The target is ADP-ribosylation factor-like protein 2, a eukaryotic small GTPase. The site spans its N-terminal helix, its C-terminal end and a neighbouring surface of loops and short helical stretches, offering both hydrophobic and charged side chains.

Target sequence: MGLLTILKKMKQKEKEMRLLMLGLDNAGKTTILKKFNGEDISVISPTLGFNIKTLEHRGFKLNMWDVGGQKSLRSYWRNYFESTDGLIWVVDSADRRRLQDCKDELHTLLLEERLSGATLLVFANKQDLPGALTAEDIKEILELDLIKTHHWRIIPCSAVTGENLLLGIDWILDDIAARIFTLD

Starting design, a helical minibinder of 92 residues: GKEEIYEILKKGADKLEEIFEEKGLLEEYEERFEELDELIEKYKEMIDEGEDEDDIEEVLMEIVRKLIKLMGILYTQNKEGFKEFVKEILLQ

Computed backbone of the complex, before any changes:
Amino acid sequence: MGLLTILKKMKQKEKEMRLLMLGLDNAGKTTILKKFNGEDISVISPTLGFNIKTLEHRGFKLNMWDVGGQKSLRSYWRNYFESTDGLIWVVDSADRRRLQDCKDELHTLLLEERLSGATLLVFANKQDLPGALTAEDIKEILELDLIKTHHWRIIPCSAVTGENLLLGIDWILDDIAARIFTLD
Amino acid sequence: GKEEIYEILKKGADKLEEIFEEKGLLEEYEERFEELDELIEKYKEMIDEGEDEDDIEEVLMEIVRKLIKLMGILYTQNKEGFKEFVKEILLQ
């Protein structure tokens, strides 16, 4: 029995990849969460004014909150970063005015050492809306090509229609699994 | 047994740390290796003291999560180092 065998058995025994879904308020995160199974969503409130929505789904556990609130609340995030296999960053593709803040918050978040090693999926959400920027536009505006510390992909999606949500989830889970189970 | 698992974990963690040092990554991630080493020694102590099987397994799961995160860091930031680590694991 070798180390790789131990890693595979214990991760398979857990049967859940741990995901963190973040973004600015109104990016569509709650709508995405409800598409996976709204009946299993719970809320945790570590302190007044900070709520974490949690979904347990077959194959993954997801925690969700808004970024851009009070900086004093960031101390509550560390334990969730430590346990995260993958980060989902949700972007409102139709809200051009907030994309600079979105970029700044994402790049600041990725400096967090305890999030190092996590896979990054960017959802360019709200593609169902007129005026939504393309995934390529969002990639350029957010300067995703500068991200060297996380393996990442951007996927255009619509939480309202469900378009490409499963594609994104499949990709992030496959990427996490590849790190754990690759023998090449 | 559990003693064999401890030896495998310790050897794996030590090798991973060695590769991080060789690739210039150790200083940035030293705290993670300190935390990992503490957990591995805790796992050993729990086995020696005959603690509850479920509690021992929970510590083992935490060790596994930390190893996977460090492997992910290596995968992203130095693929040559990652491939070297995988080769060394296969020989165990």
């Amino acid at each position: 029995m070798g180390l790789l065998t131990i890693l595979k058995k214990m991760k398979q025994k857990e049967k859940e990849m741990r995901l963190l879904m973040l973004g600015l308020d109104n990016a569509g995160k709650t709508t995405i969460l409800k598409k996976f199974n709204g009946e299993d969503i719970s809320v945790i409130s570590p302190t007044l004014g900070f709520n974490i929505k949690t979904l347990e789904h077959r194959g993954f556990k997801l925690n969700m909150w808004d970024v851009g609130g009070q900086k004093s609340l960031r101390s509550y995030w560390r334990n969730y970063f430590e346990s995260t296999d993958g980060l989902i960053w949700v972007v409102d593709s139709a809200d051009r005015r907030r994309l600079q803040d979105c970029k700044d918050e994402l790049h600041t978040l990725l400096l967090e050492e305890r999030l190092s090693g996590a896979t990054l999926l960017v959802f360019a959400n709200k593609q169902d809306l007129p005026g939504a920027l393309t995934a390529e536009d969002i990639k350029e505006i957010l300067e995703l090509d500068l991200i060297k510390t996380h393996h990442w992909r951007i996927i255009p999606c619509s939480a309202v229609t469900g378009e490409n949500l499963l594609l994104g989830i499949d990709w992030i889970l496959d990427d996490i699994a590849a790190r754990i189970f690759t023998l090449d | 047994g559990k003693e064999e698992i401890y030896e495998i974990l310790k050897k794996g963690a030590d090798k991973l740390e060695e590769i991080f040092e060789e690739k210039g990554l150790l200083e940035e991630y030293e705290e993670r290796f300190e935390e990992l080493d503490e957990l591995i020694e805790k796992y050993k102590e729990m086995i020696d003291e005959g603690e509850d099987e479920d509690d021992i397994e929970e510590v083992l799961m935490e060790i596994v999560r930390k190893l996977i995160k460090l492997m992910g860091i290596l995968y992203t930031q130095n693929k040559e180092g990652f491939k070297e680590f995988v080769k060394e694991i296969l020989l165990q």

Nothing here is measured in a laboratory: the structures are predicted, and each effect is judged from a computed assessment of the interface. Every variant makes its edits to the parent, the best binder design at that point.

## Variant 1

R32W, E35W, G72S and I89Y enter together. In binder helix 2, R32 and E35 form salt bridges with target E113 and R114, respectively. G72 grazes target G117 and R179, and I89 rests on target L3 and L4.

The variant underperforms the parent in silico and has no reliable pose. Replacing two charge pairs with bulky, neutral rings is a plausible cause, although no edit is isolated.

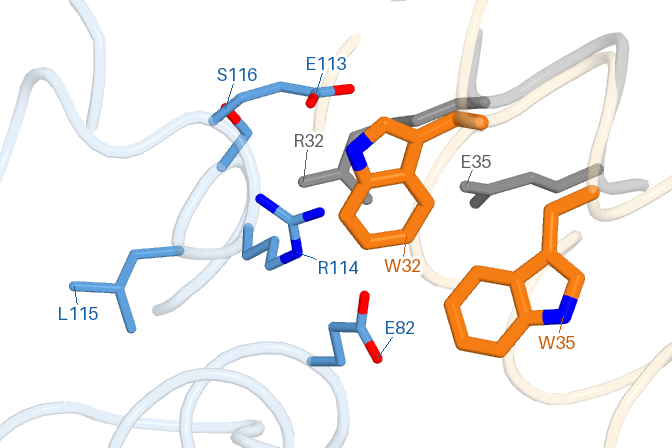
R32W and E35W near target E82, E113 and R114, with old side chains gray, new ones orange and target residues blue. In every panel, a dashed line is a polar contact in that particular model; the text follows the consensus of the predictions, so the two can differ.

## Variant 2

G12Y enlarges a helix 1 glycine that just reaches target L3. M61L replaces a helix 3 methionine lying against target M10 and E14.

In silico, the pair underperforms. Its placement is uncertain, but tyrosine may crowd the target's N-terminal helix, or branched leucine may fit less well than flexible methionine.

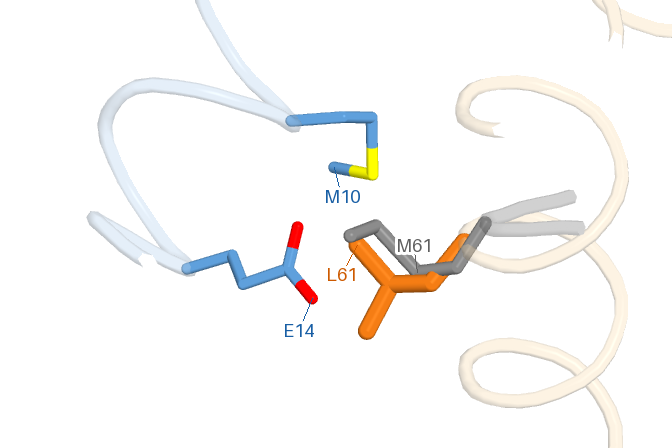
M61L with target M10 and E14.

## Variant 3

This variant combines R32A, I68E, Y75K and Q77A. In the parent, R32 pairs with target E113, I68 contacts target K11 and I180, Y75 leans on target R179, and Q77 brushes target T149.

It underperforms in silico, without a dependable pose. Losing the salt bridge and backbone hydrogen bonds of R32, as in variant 1, may contribute.

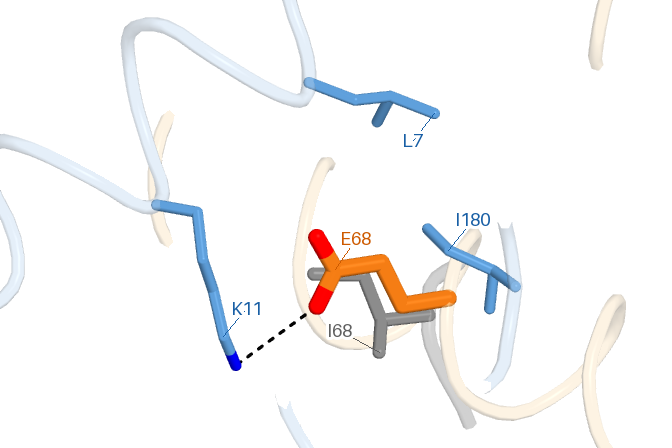
I68E with target L7, K11 and I180.

## Variant 4

The edits are E7K, I8V, M61I and K69R. Binder E7 has no steady partner, I8 touches target L3 and I6, and M61 touches target M10 and E14. K69 hydrogen-bonds to the target backbone at F81, T84 and R114.

The result roughly matches the parent in silico, and the edits are not kept. The modelled complex is too uncertain to explain why.

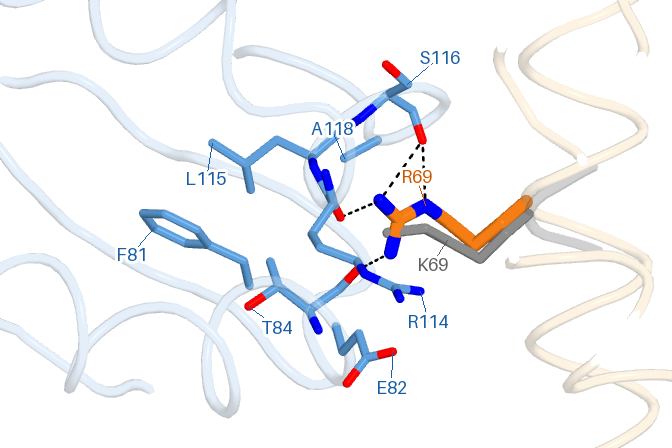
K69R with target F81, T84 and R114.

## Variant 5

L9V and G12R alter two helix 1 residues that each skim target L3.

Together they underperform in silico, and no trustworthy pose emerges. Both large replacements of G12 occur in underperforming variants, suggesting limited room there, though each has a companion edit.

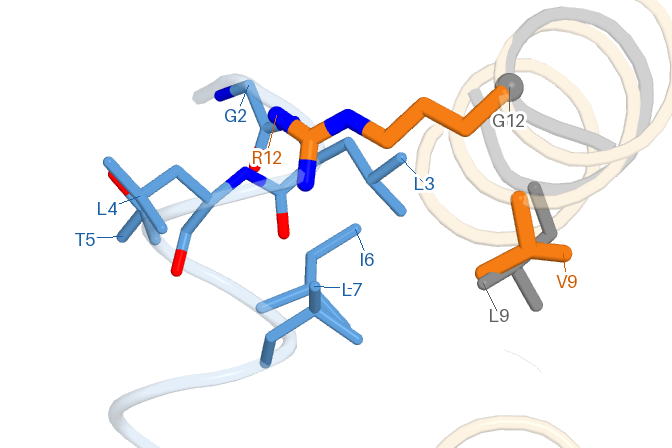
G12R and L9V, laid onto the parent's pose, beside target G2 through L7.

## Variant 6

E31R reverses a charge that pairs with target R114, while L67G removes a side chain resting on target L7.

This combination underperforms in silico, and its contacts cannot be assigned reliably. Arginine could repel target R114, and glycine could both leave a hydrophobic gap and loosen binder helix 3.

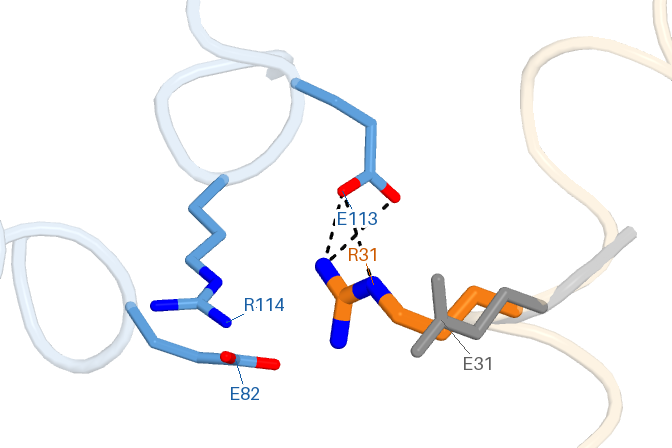
E31R with target E82, E113 and R114.

## Variant 7

T76V removes the hydroxyl from a residue touching target T149 and H150. K83F changes a helix 4 lysine with no persistent target contact.

The parent outperforms this variant in silico. With no credible pose, contacts do not explain the difference.

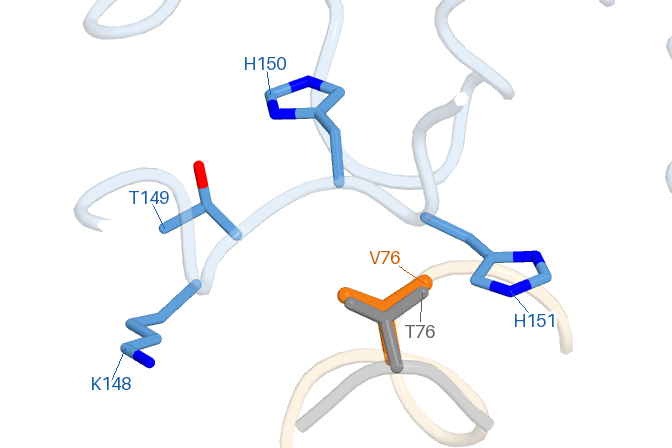
T76V beside target K148 through H151.

## Variant 8

K69R and Y75R place two arginines on helix 3. K69 donates hydrogen bonds to the backbone of target F81, T84 and R114, and Y75 lies against target R179.

The variant outperforms the starting design in silico and becomes the parent. R69 bonds to the backbone of target E82, T84, R114 and S116 and rests on target G117, while R75 keeps the contact with target R179. Arginine's broad guanidinium group probably suits this cluster of carbonyls. However, K69R brings no net gain among the edits of variant 4, and neither arginine is tested alone.

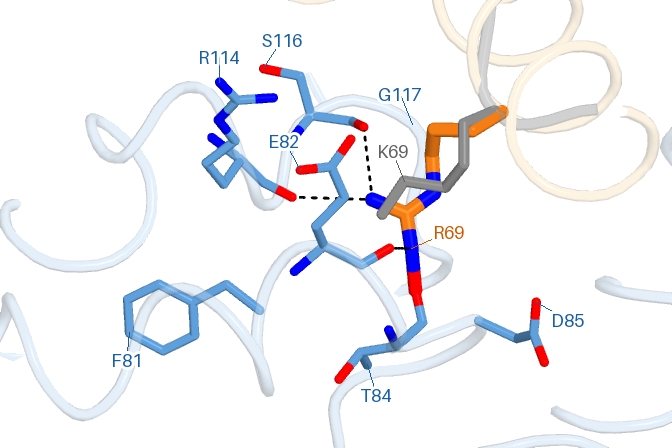
K69R with target E82, T84, R114, S116 and G117.

## Variant 9

E28H changes a helix 2 residue in marginal contact with target E113. R69N shortens the arginine that bonds to the backbone of target E82, T84, R114 and S116.

In silico the variant underperforms, with no well-defined pose. Asparagine is probably too short to span those carbonyls, although E28H may also contribute.

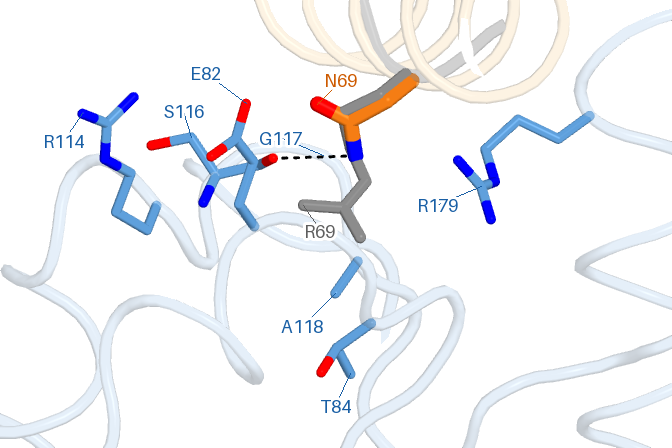
R69N with target E82, T84, R114 and S116.

## Variant 10

V64S and T76A shrink two helix 3 residues. V64 sits against target L7 and M10, and T76 against target T149 and H150.

Variant and parent are about level in silico, so the parent stays. S64 retains target M10, A76 retains target H150, and binder R75 gains a salt bridge to target D175. That bridge may offset the reduced packing.

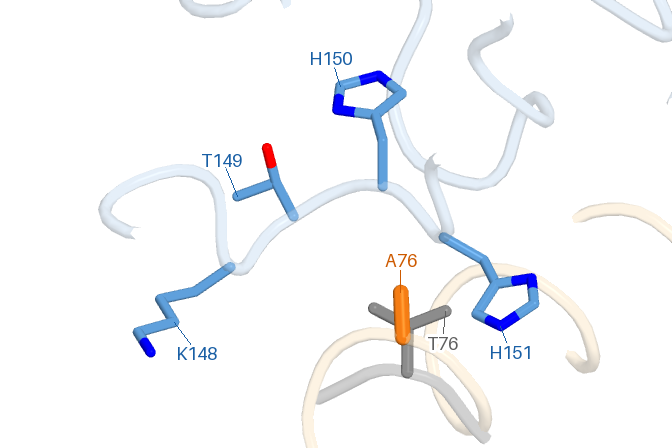
T76A beside target K148 through H151.

## Variant 11

V64S and T76A return alongside E28K and F82Y. Binder E28 only grazes target E113, and F82, on helix 4, only grazes target R179.

This variant outperforms the parent in silico by a wide margin, and all four edits carry forward. Y82 hydrogen-bonds to the backbone of target A178 and R179, whereas K28 scarcely reaches target T149. Salt bridges also form from binder R32 to target E82 and from binder R75 to target D175.

Because V64S and T76A are neutral as a pair, the gain appears to need at least one of the added edits. F82Y is the likelier contributor, since its hydroxyl makes bonds that phenylalanine cannot.

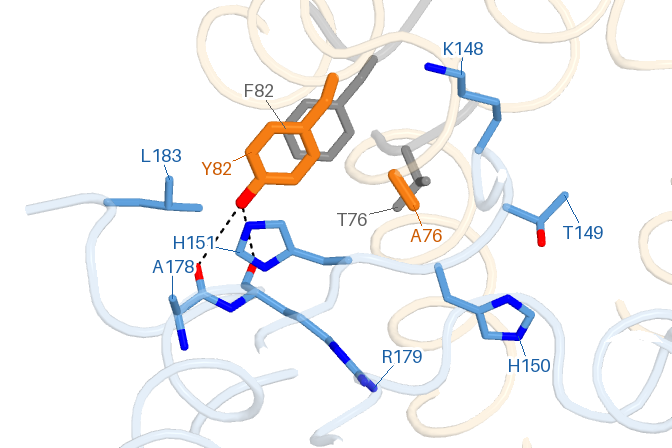
T76A and F82Y with target T149, H150, A178 and R179.

## Variant 12

G72W and I73Y add aromatic rings to helix 3. G72 lightly contacts target G117 and R179, and I73 covers target S116 and G117.

The pair underperforms in silico. W72 packs against target D85, G117 and I180, and Y73 hydrogen-bonds to target E82 and the backbone of target R114. Meanwhile, binder Y29 loses target S116, and binder E31 loses its bridge to target R114. The added bulk may displace helix 2, costing more than the new contacts return.

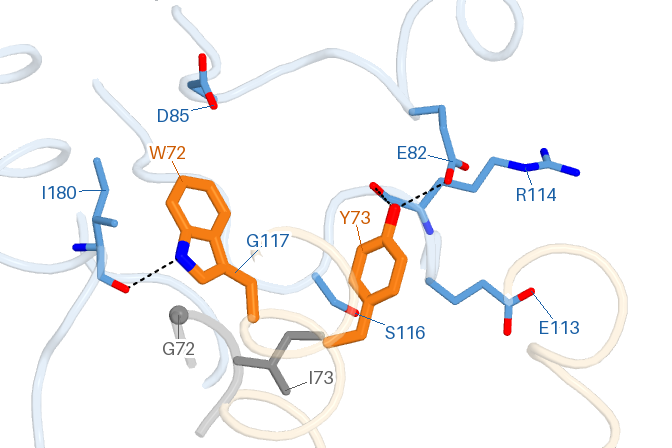
G72W and I73Y with target E82, D85, R114, G117 and I180.

## Variant 13

L67I and M71L are conservative helix 3 edits. L67 contacts target L7, and M71 contacts target I180.

Outperforming the parent in silico, this variant takes its place. I67 still meets target L7, L71 only brushes target L7 and I180, and binder L90 gains contact with target L3. A subtly better hydrophobic fit is possible, but the contacts offer no clear explanation.

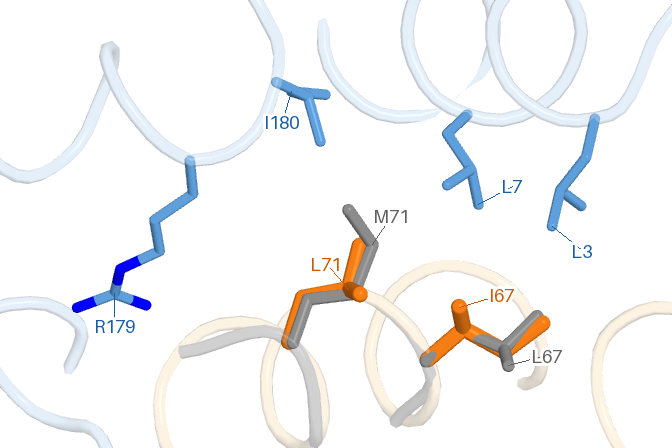
L67I and M71L with target L3, L7, R179 and I180.

## Variant 14

K28E, I68E, A76V and V86A are combined. K28 skims target T149, and I68 sits among target L7, K11, R179 and I180. A76 touches target H150, and V86 touches target L183.

Performance in silico is essentially unchanged, and the parent is retained. E68 forms salt bridges with target K11 and R179 but lies near the like charge of target D85. V76 contacts target T149 through H151, A86 meets target F181, and E28 has no steady partner. The new charge pairs may balance lost hydrophobic packing and the lost bridge between binder R32 and target E82.

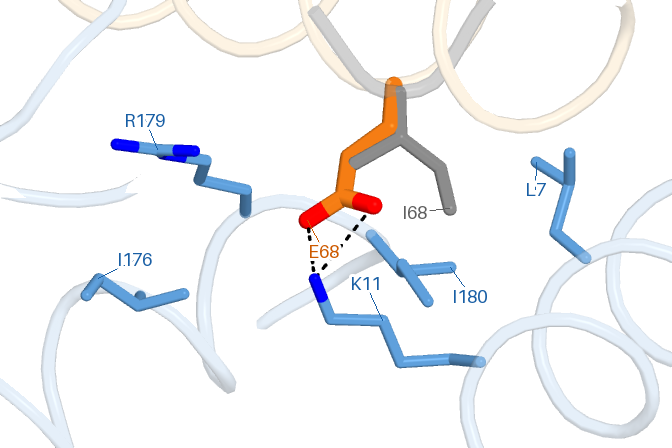
I68E with target L7, K11, R179 and I180.

## Variant 15

The edits are G72Q, A76S, Y82Q and I89Y. G72 grazes target G117 and R179, A76 meets target H150, Y82 bonds to the backbone of target R179, and I89 rests on target L3.

The set underperforms in silico. Q72 contacts target G117 and I180, and S76 contacts target T149 and H150. Q82 bonds instead to the backbone of target I180 and T182, while Y89 hardly reaches target L3. Loss of the Y82 ring, crowding at position 72 or poorer packing at position 89 could each be responsible.

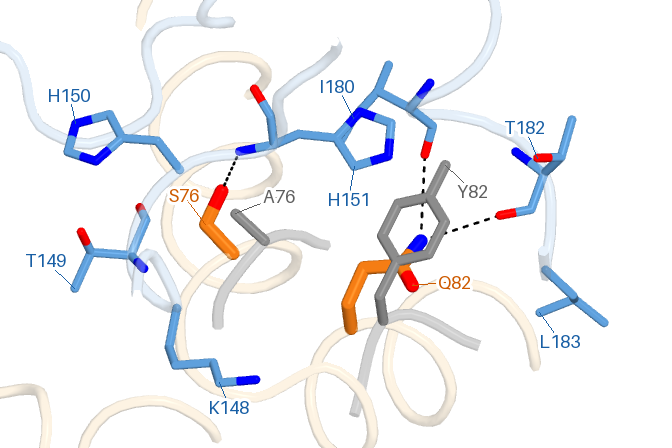
A76S and Y82Q with target T149, H150, I180 and T182.

## The resulting design

The best design overall is variant 13, which far outperforms the starting design in silico. It carries E28K, V64S, L67I, K69R, M71L, Y75R, T76A and F82Y.

Final sequence: GKEEIYEILKKGADKLEEIFEEKGLLEKYEERFEELDELIEKYKEMIDEGEDEDDIEEVLMEISRKIIRLLGILRAQNKEGYKEFVKEILLQ

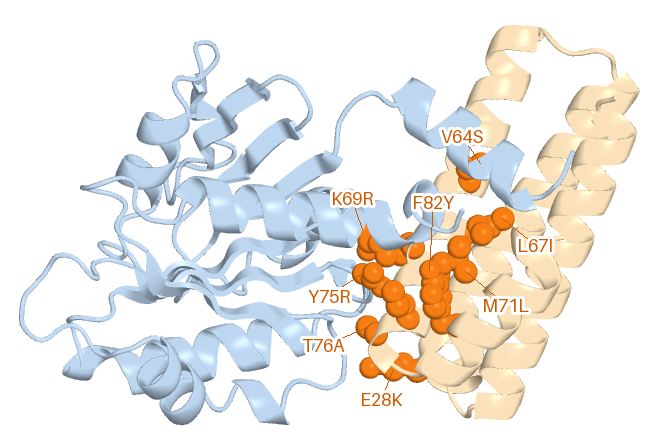
The whole final complex, with the target pale blue, the binder pale orange and side chains that differ from the start as orange spheres.

The predictions favor a binder that covers target L3, L4, I6, L7 and M10 with hydrophobic side chains, here including I8, M61, I67, I68, I89 and L90. They also favor hydrogen-bond donors that reach the target backbone, namely arginine at binder position 69 and tyrosine at 82. Complementary charges surround these: binder R32 pairs with target E82 and E113, binder E31 and E35 with target R114, and binder R75 with target D175.

Binder positions 64 and 76 tolerate small residues, and 68 accepts glutamate in one combination. Since edits always come in groups, single-position preferences remain inferences. With that caveat, the predictions favor keeping glycine at binder positions 12 and 72, and avoiding tyrosine at 73 and 89, glycine at 67, a short side chain at 69 and the loss of helix 2's charge pairs.